# Editing a minibinder against a Leptospira PF06250 domain protein

The target is a PF06250 domain protein from Leptospira, and the sequence here may be just one domain of it. Its binding site combines helices bearing hydrophobic and positively charged side chains with neighboring loops.

Target sequence: MKYDKIKILADQIAEIFKTLEENNYKGSNRFTLEATRKIGNLLNREFLGQMNNLENRPKMKDLTDAISKRVSKGFSRRTLYYSLKFYQSYGNKKLDYRLSLSHYRILASISDKDVRRKLEKQSIQENWTRIILERKARESGCYGTLKQYSRKRPTGEILHYKVVSDKLNPGVISNPV

Starting binder, 69 residues: HRRYARTVSVTVRFPGGQIRFQAEVDADSEDAAEELALNALEDLMLPAAKEAQRLQEQGEDVSMSVSIQ

Backbone model:
Amino acid sequence: MKYDKIKILADQIAEIFKTLEENNYKGSNRFTLEATRKIGNLLNREFLGQMNNLENRPKMKDLTDAISKRVSKGFSRRTLYYSLKFYQSYGNKKLDYRLSLSHYRILASISDKDVRRKLEKQSIQENWTRIILERKARESGCYGTLKQYSRKRPTGEILHYKVVSDKLNPGVISNPV
Amino acid sequence: HRRYARTVSVTVRFPGGQIRFQAEVDADSEDAAEELALNALEDLMLPAAKEAQRLQEQGEDVSMSVSIQ
């Protein structure tokens, strides 16, 4: 069952990628963004949307390995994550094809929806490069930041907290607060 | 001696609030920090999905989202 799910999903993603490569001679943002949205949709459904069966959830490594067998270049877990995050931010929204995938990767990492919309509009109006947009996103204070919520129940609670460092020992756990 | 940190979260949301499963990672390069973050994201998915399933079984309208910053 799980093996069949990974194979089917890898076939679907590989087909999207092959179609992109075959049709995107000029490096069009439209083709790249729409392919990324389709991939993100599949990932959102299979990783986050199926709550009733935990064993159906594929691991990103197994999926990237399966996709790499089907296409001429490997897909990284980073690519899958950014596709998923892009879909979560823009899945049913109108895209502006004057912006590249690099712009939308930055925008999708902005946690506040109003700040995200403002910076998207400014990027288009002022023809910002990715570098300028990233600087503005960092200045906003909302670039990738998670916000604490007020509680009616123990919401915003961090149930598990780890610190991992490449120099000490992967998996070193600091004291929770 | 630059250190690069990422905060990784899987957030379970429902009408009454949200629950976050979070980790911090730290490395000598952005690429290494992001790789550690992706490992942590996969590790957080299971407990978050279990909590989401528990809430859904209680009748809550539940969604999940992921973040690496």

The binder's first helix lies against target R77, R78, Y81 and M60, while its third strand runs past target L48, Y81, L84 and K85. All structures and binding outcomes here are computed predictions, with nothing measured. Each trial edits the current lead, the best binder so far.

## V66T

Binder V66, in the third strand, nestles against target L48, Y81 and L84, and its backbone hydrogen-bonds to target K85 and Q88. Would you keep the V66T variant or drop it?

Drop it; predicted binding suffers badly. No reliable bound arrangement emerges. Threonine is about valine's size, so the likely problem is a hydroxyl in a hydrophobic patch.

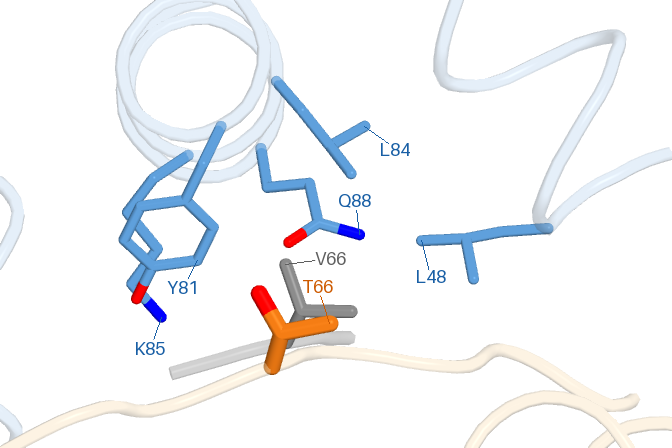
V66T near target L48, Y81 and L84, with the old side chain gray, the new one orange and target residues blue. Throughout, dashed lines are the polar contacts of just the one model drawn; a bond that most other predictions lack is treated as absent in the text.

## I19W

Binder I19, in the second strand, has no consistent target contact. Say we engineer in I19W: gain, loss, or no real change in binding?

No real change is predicted, so the edit is set aside. Tryptophan reaches target N169, P170 and G171, and the shifted binder adds contacts with target I158 and M51. Binder M45 leaves target F47 and L48, perhaps cancelling those gains.

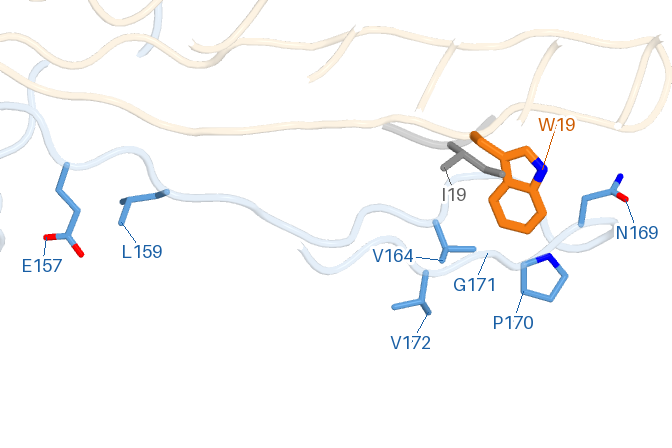
I19W near target N169, P170 and G171.

## K50P

Binder K50, in the first helix, rests against target L54. Suppose K50P is introduced: what happens to binding?

It is predicted to weaken sharply. The binder cannot be placed with confidence, probably because proline, which lacks a backbone NH, disrupts the helix.

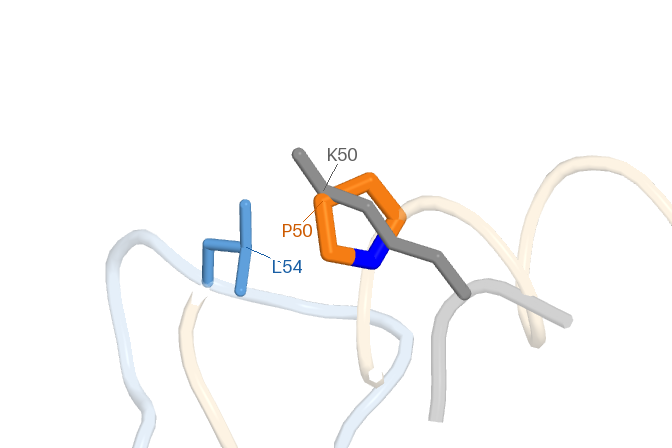
K50P beside target L54.

## V66Q

Binder V66 still sits among target L48, Y81 and L84. Is V66Q likely to harm binding?

Yes, the predicted harm is large. As with threonine, no convincing complex forms. Two differently shaped polar residues fare alike, suggesting that this patch needs a nonpolar partner.

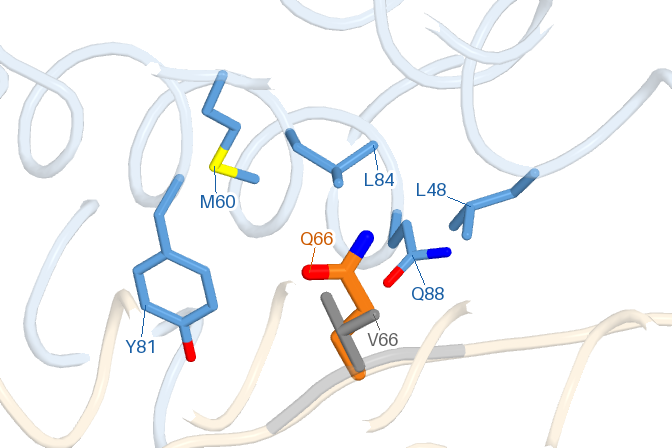
V66Q laid onto the earlier pose, near target L48, Y81 and L84.

## E34A

Binder E34, in the first helix, lies against target R78, forms a salt bridge with it and hydrogen-bonds to target Y82. Does the E34A variant lose affinity?

Yes, much of the predicted affinity is lost. The binder's placement becomes uncertain. Alanine has neither the reach nor the charge to pair with the arginine, which plausibly anchors the helix.

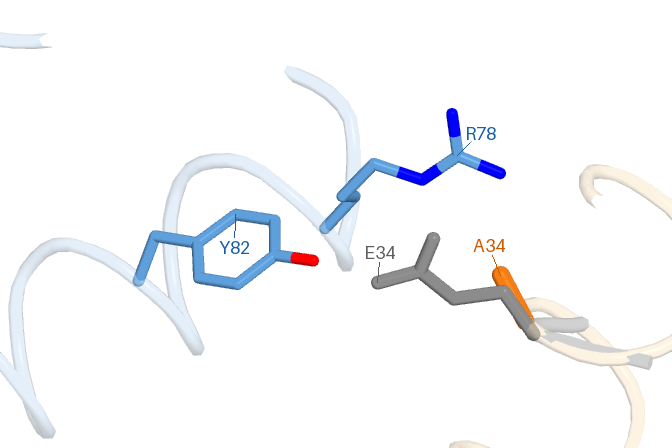
E34A laid onto the earlier pose, near target R78 and Y82.

## L41F

Binder L41, in the first helix, leans on target Y81. Is the L41F variant a weaker or stronger partner?

Far weaker, the prediction says. Phenylalanine meets target M60 instead and the binder shifts, bringing its P47 against target Y161 but breaking the backbone hydrogen bond from its V66 to target K85. The ring may be too bulky here.

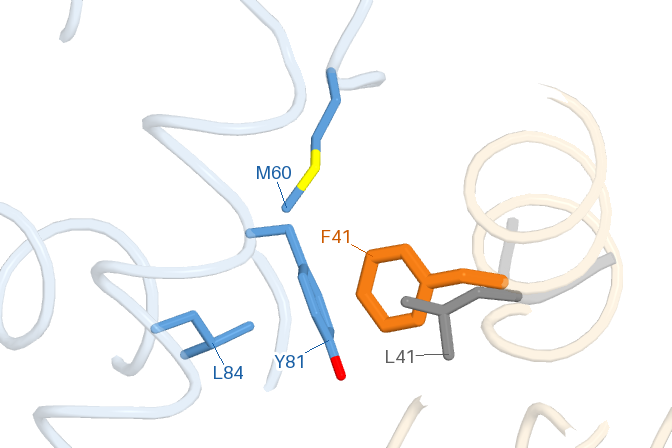
L41F among target M60, Y81 and L84.

## E24D

Binder E24, in the second strand, makes no lasting contact with the target. Would you keep the E24D variant or drop it?

Keep it; predicted binding improves, making this the current lead. The shorter aspartate also lacks a steady partner, but the pose adjusts and binder P47 meets target Y161. Local contacts do not explain the gain.

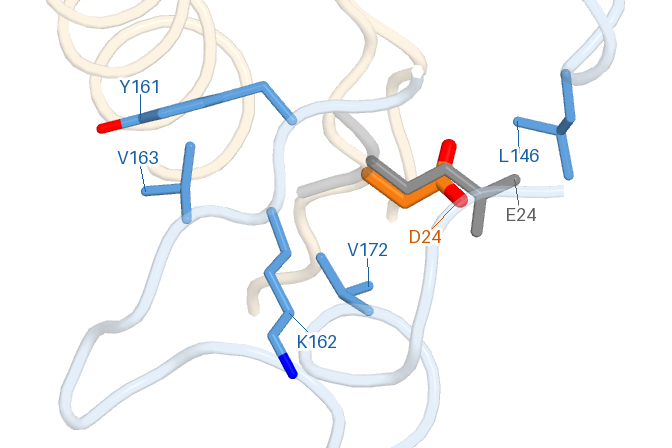
E24D with target L146, Y161 and K162.

## Q22V

Binder Q22, in the second strand, only grazes target Q148, H160, Y161 and K162. Say we engineer in Q22V: gain, loss, or no real change?

No real change in modelled binding, so glutamine stays. Valine brushes target L159 and H160, apparently trading one marginal contact for another.

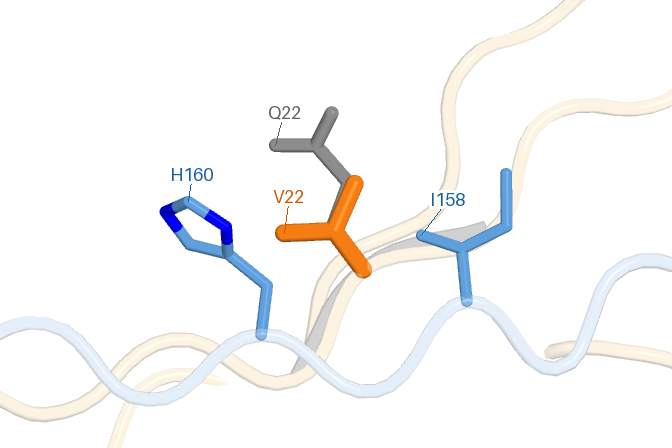
Q22V near target I158 and H160, with the old binder laid onto the new pose.

## S67D

Binder S67, in the third strand, lightly touches target Y81 and K85. Suppose S67D is introduced: what happens to binding?

It is expected to improve, and S67D joins E24D in the current lead. Aspartate forms a salt bridge with target K85. That pairing seems to outweigh what is lost as the binder shifts: its D31 salt bridge to target R78 and its P47 contact with target Y161.

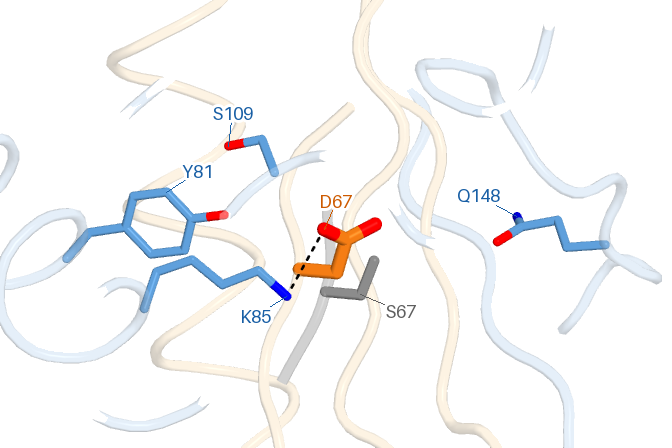
S67D beside target Y81 and K85.

## Q69L

Binder Q69, which ends the third strand, now hydrogen-bonds to the backbone of target S109 and G144. Is Q69L likely to harm binding?

Yes, severely, by prediction. Leucine settles against target T145 and L146. Binder I68 gains contact with target Y82, but the strand loses its backbone hydrogen bonds to target Y81 and K85, and binder V66 leaves that Y81. Glutamine's polar tip may hold the strand in position.

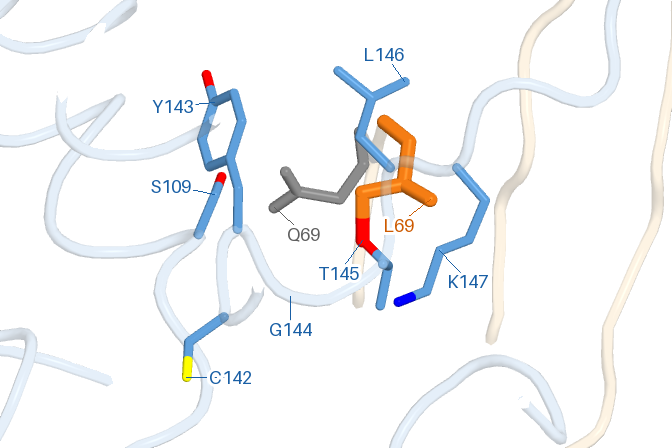
Q69L near target S109, G144, T145 and L146.

## M45D

Binder M45, in the first helix, presses against target F47. Does the M45D variant lose affinity?

Yes, computed affinity falls steeply. The binder adopts a different pose in which aspartate has no steady target contact. A short, charged side chain is probably a poor match for the aromatic ring.

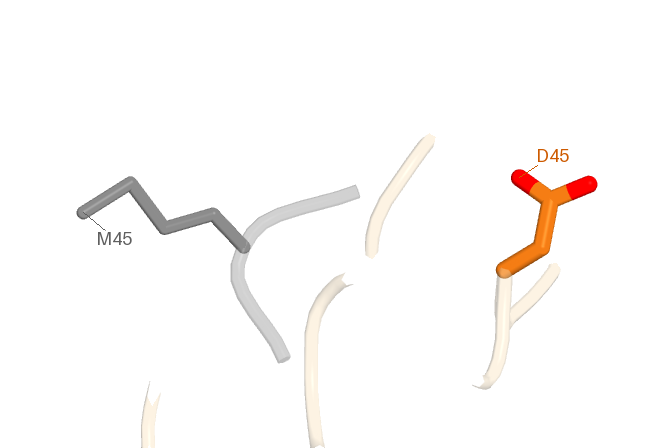
M45D with the old binder laid onto the new pose and no target residue near enough to draw.

## Q22V again

In the current lead, binder Q22 shares a backbone-to-backbone hydrogen bond with target Y161. Is the Q22V variant a weaker or stronger partner in this setting?

Neither, according to the prediction, and the edit is not kept. Valine lies against target K162 and bonds to its backbone, while binder Q18 reaches target D166 and binder Q56 meets target M51. Valine suits strands, which may help preserve backbone pairing.

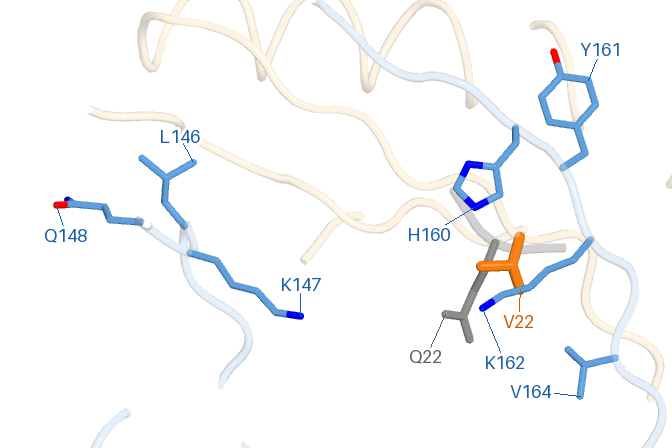
Q22V near target H160, Y161 and K162.

## Q69W

Binder Q69 still bonds to the backbone of target S109 and G144. Would you keep the Q69W variant or drop it?

Drop it; modelled binding suffers greatly. Tryptophan rests on target G144 and T145 in a shifted pose. As with leucine, hydrophobic contact seems unable to replace glutamine's hydrogen bonds.

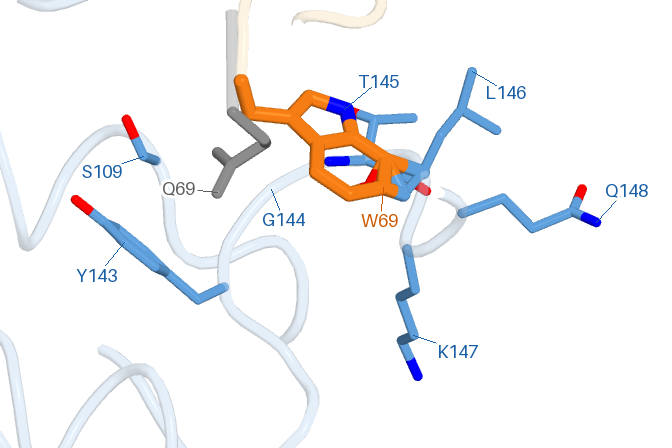
Q69W near target S109, G144 and T145.

## I68L

Binder I68, in the third strand, holds target Y81 through packing and a backbone hydrogen bond. Say we engineer in I68L: gain, loss, or no real change?

A large predicted loss. Leucine touches target Y81 and K85 but lacks the hydrogen bond. Binder E42 gains a salt bridge to target R77, yet binder V66 leaves target L48 and Y81, and binder M45 leaves target F47. Isoleucine's branching near the backbone may keep the strand properly shaped.

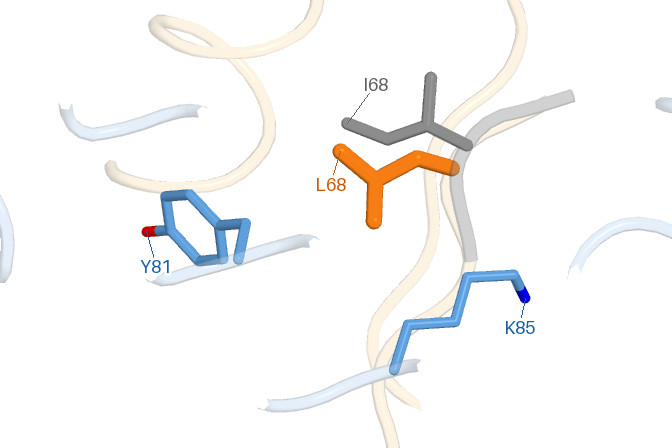
I68L beside target Y81 and K85.

## L38M

Binder L38, in the first helix, fits against target R77, R78 and Y81. Suppose L38M is introduced: what happens to binding?

Little change is predicted, and leucine stays. Methionine meets the same residues, presumably because it is similarly sized and nonpolar.

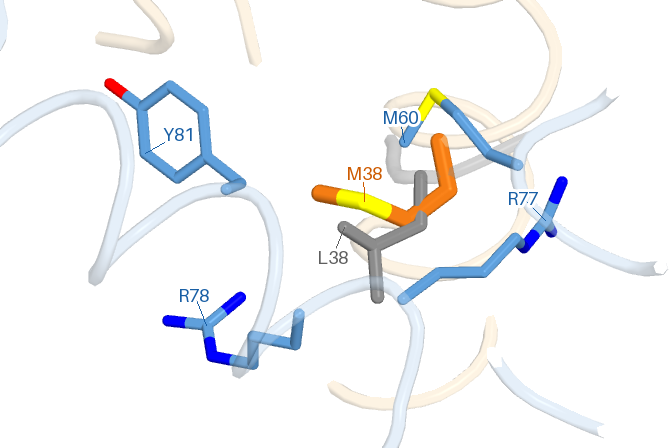
L38M among target R77, R78 and Y81.

## F21M

Binder F21, in the second strand, has no regular partner on the target. Is F21M likely to harm binding?

No, it is predicted to be neutral, and it is not carried forward. Methionine skims target K162. The shifted binder adds contacts with target L146 and Y149 and regains its D31 salt bridge to target R78, without evident benefit.

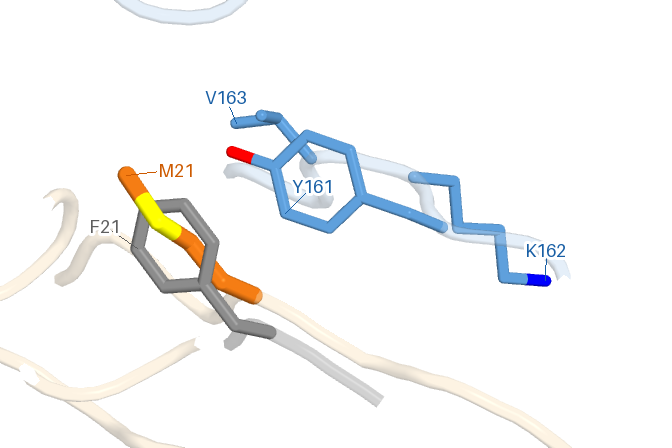
F21M near target Y161, K162 and V163.

## Q22H

Binder Q22 retains its backbone pairing with target Y161. Does the Q22H variant lose affinity?

Yes, predicted affinity drops heavily. The pose shifts, leaving histidine in faint contact with target Q148, H160 and Y161. Valine maintains a backbone bond in this same lead and is tolerated, so losing that pairing is a plausible cause.

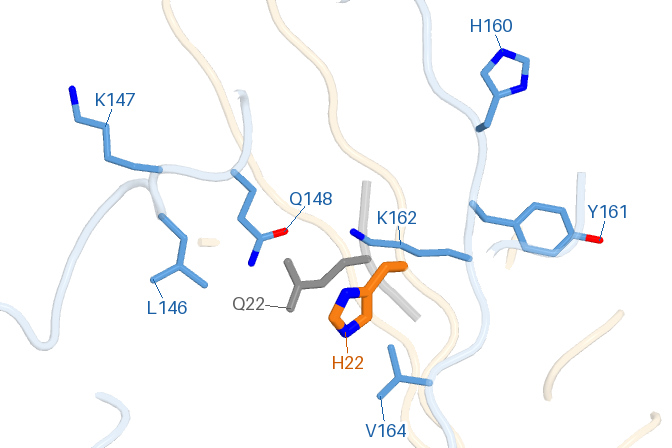
Q22H near target Q148, H160 and Y161.

## The design with E24D and S67D

The best design carries E24D and S67D. It is predicted to bind far better than the starting binder, with a confidently modelled interface.

Final sequence: HRRYARTVSVTVRFPGGQIRFQADVDADSEDAAEELALNALEDLMLPAAKEAQRLQEQGEDVSMSVDIQ

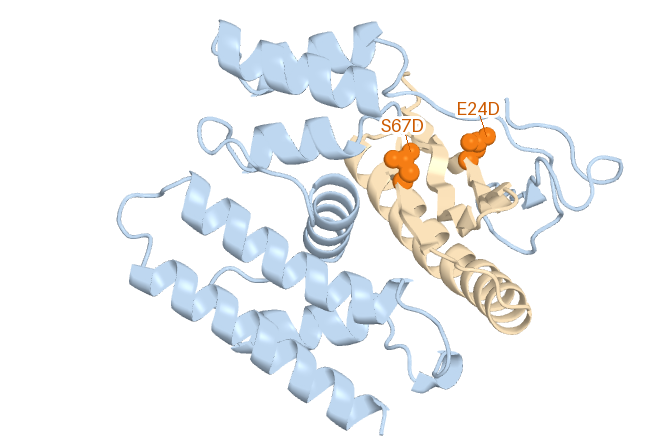
The final complex, with the target pale blue, the binder pale orange and the E24D and S67D side chains as orange spheres.

## What does this target want from a binder?

Along the binder's third strand, the predictions favor nonpolar valine at 66 against target L48, Y81 and L84, aspartate at 67 for target K85, isoleucine at 68 on target Y81, and glutamine at 69 to bond with the target's backbone.

On the binder's helix, they favor glutamate at 34 for target R78, leucine or methionine at 38, leucine at 41, and a hydrophobic residue at 45 for target F47. The second strand is more tolerant, though the predictions prefer aspartate at 24, for unclear reasons, and glutamine or valine over histidine at 22.

They argue against polar residues at binder position 66, aspartate at 45, alanine at 34, proline at 50, phenylalanine at 41, hydrophobic replacements at 69, and even the seemingly mild switch to leucine at 68.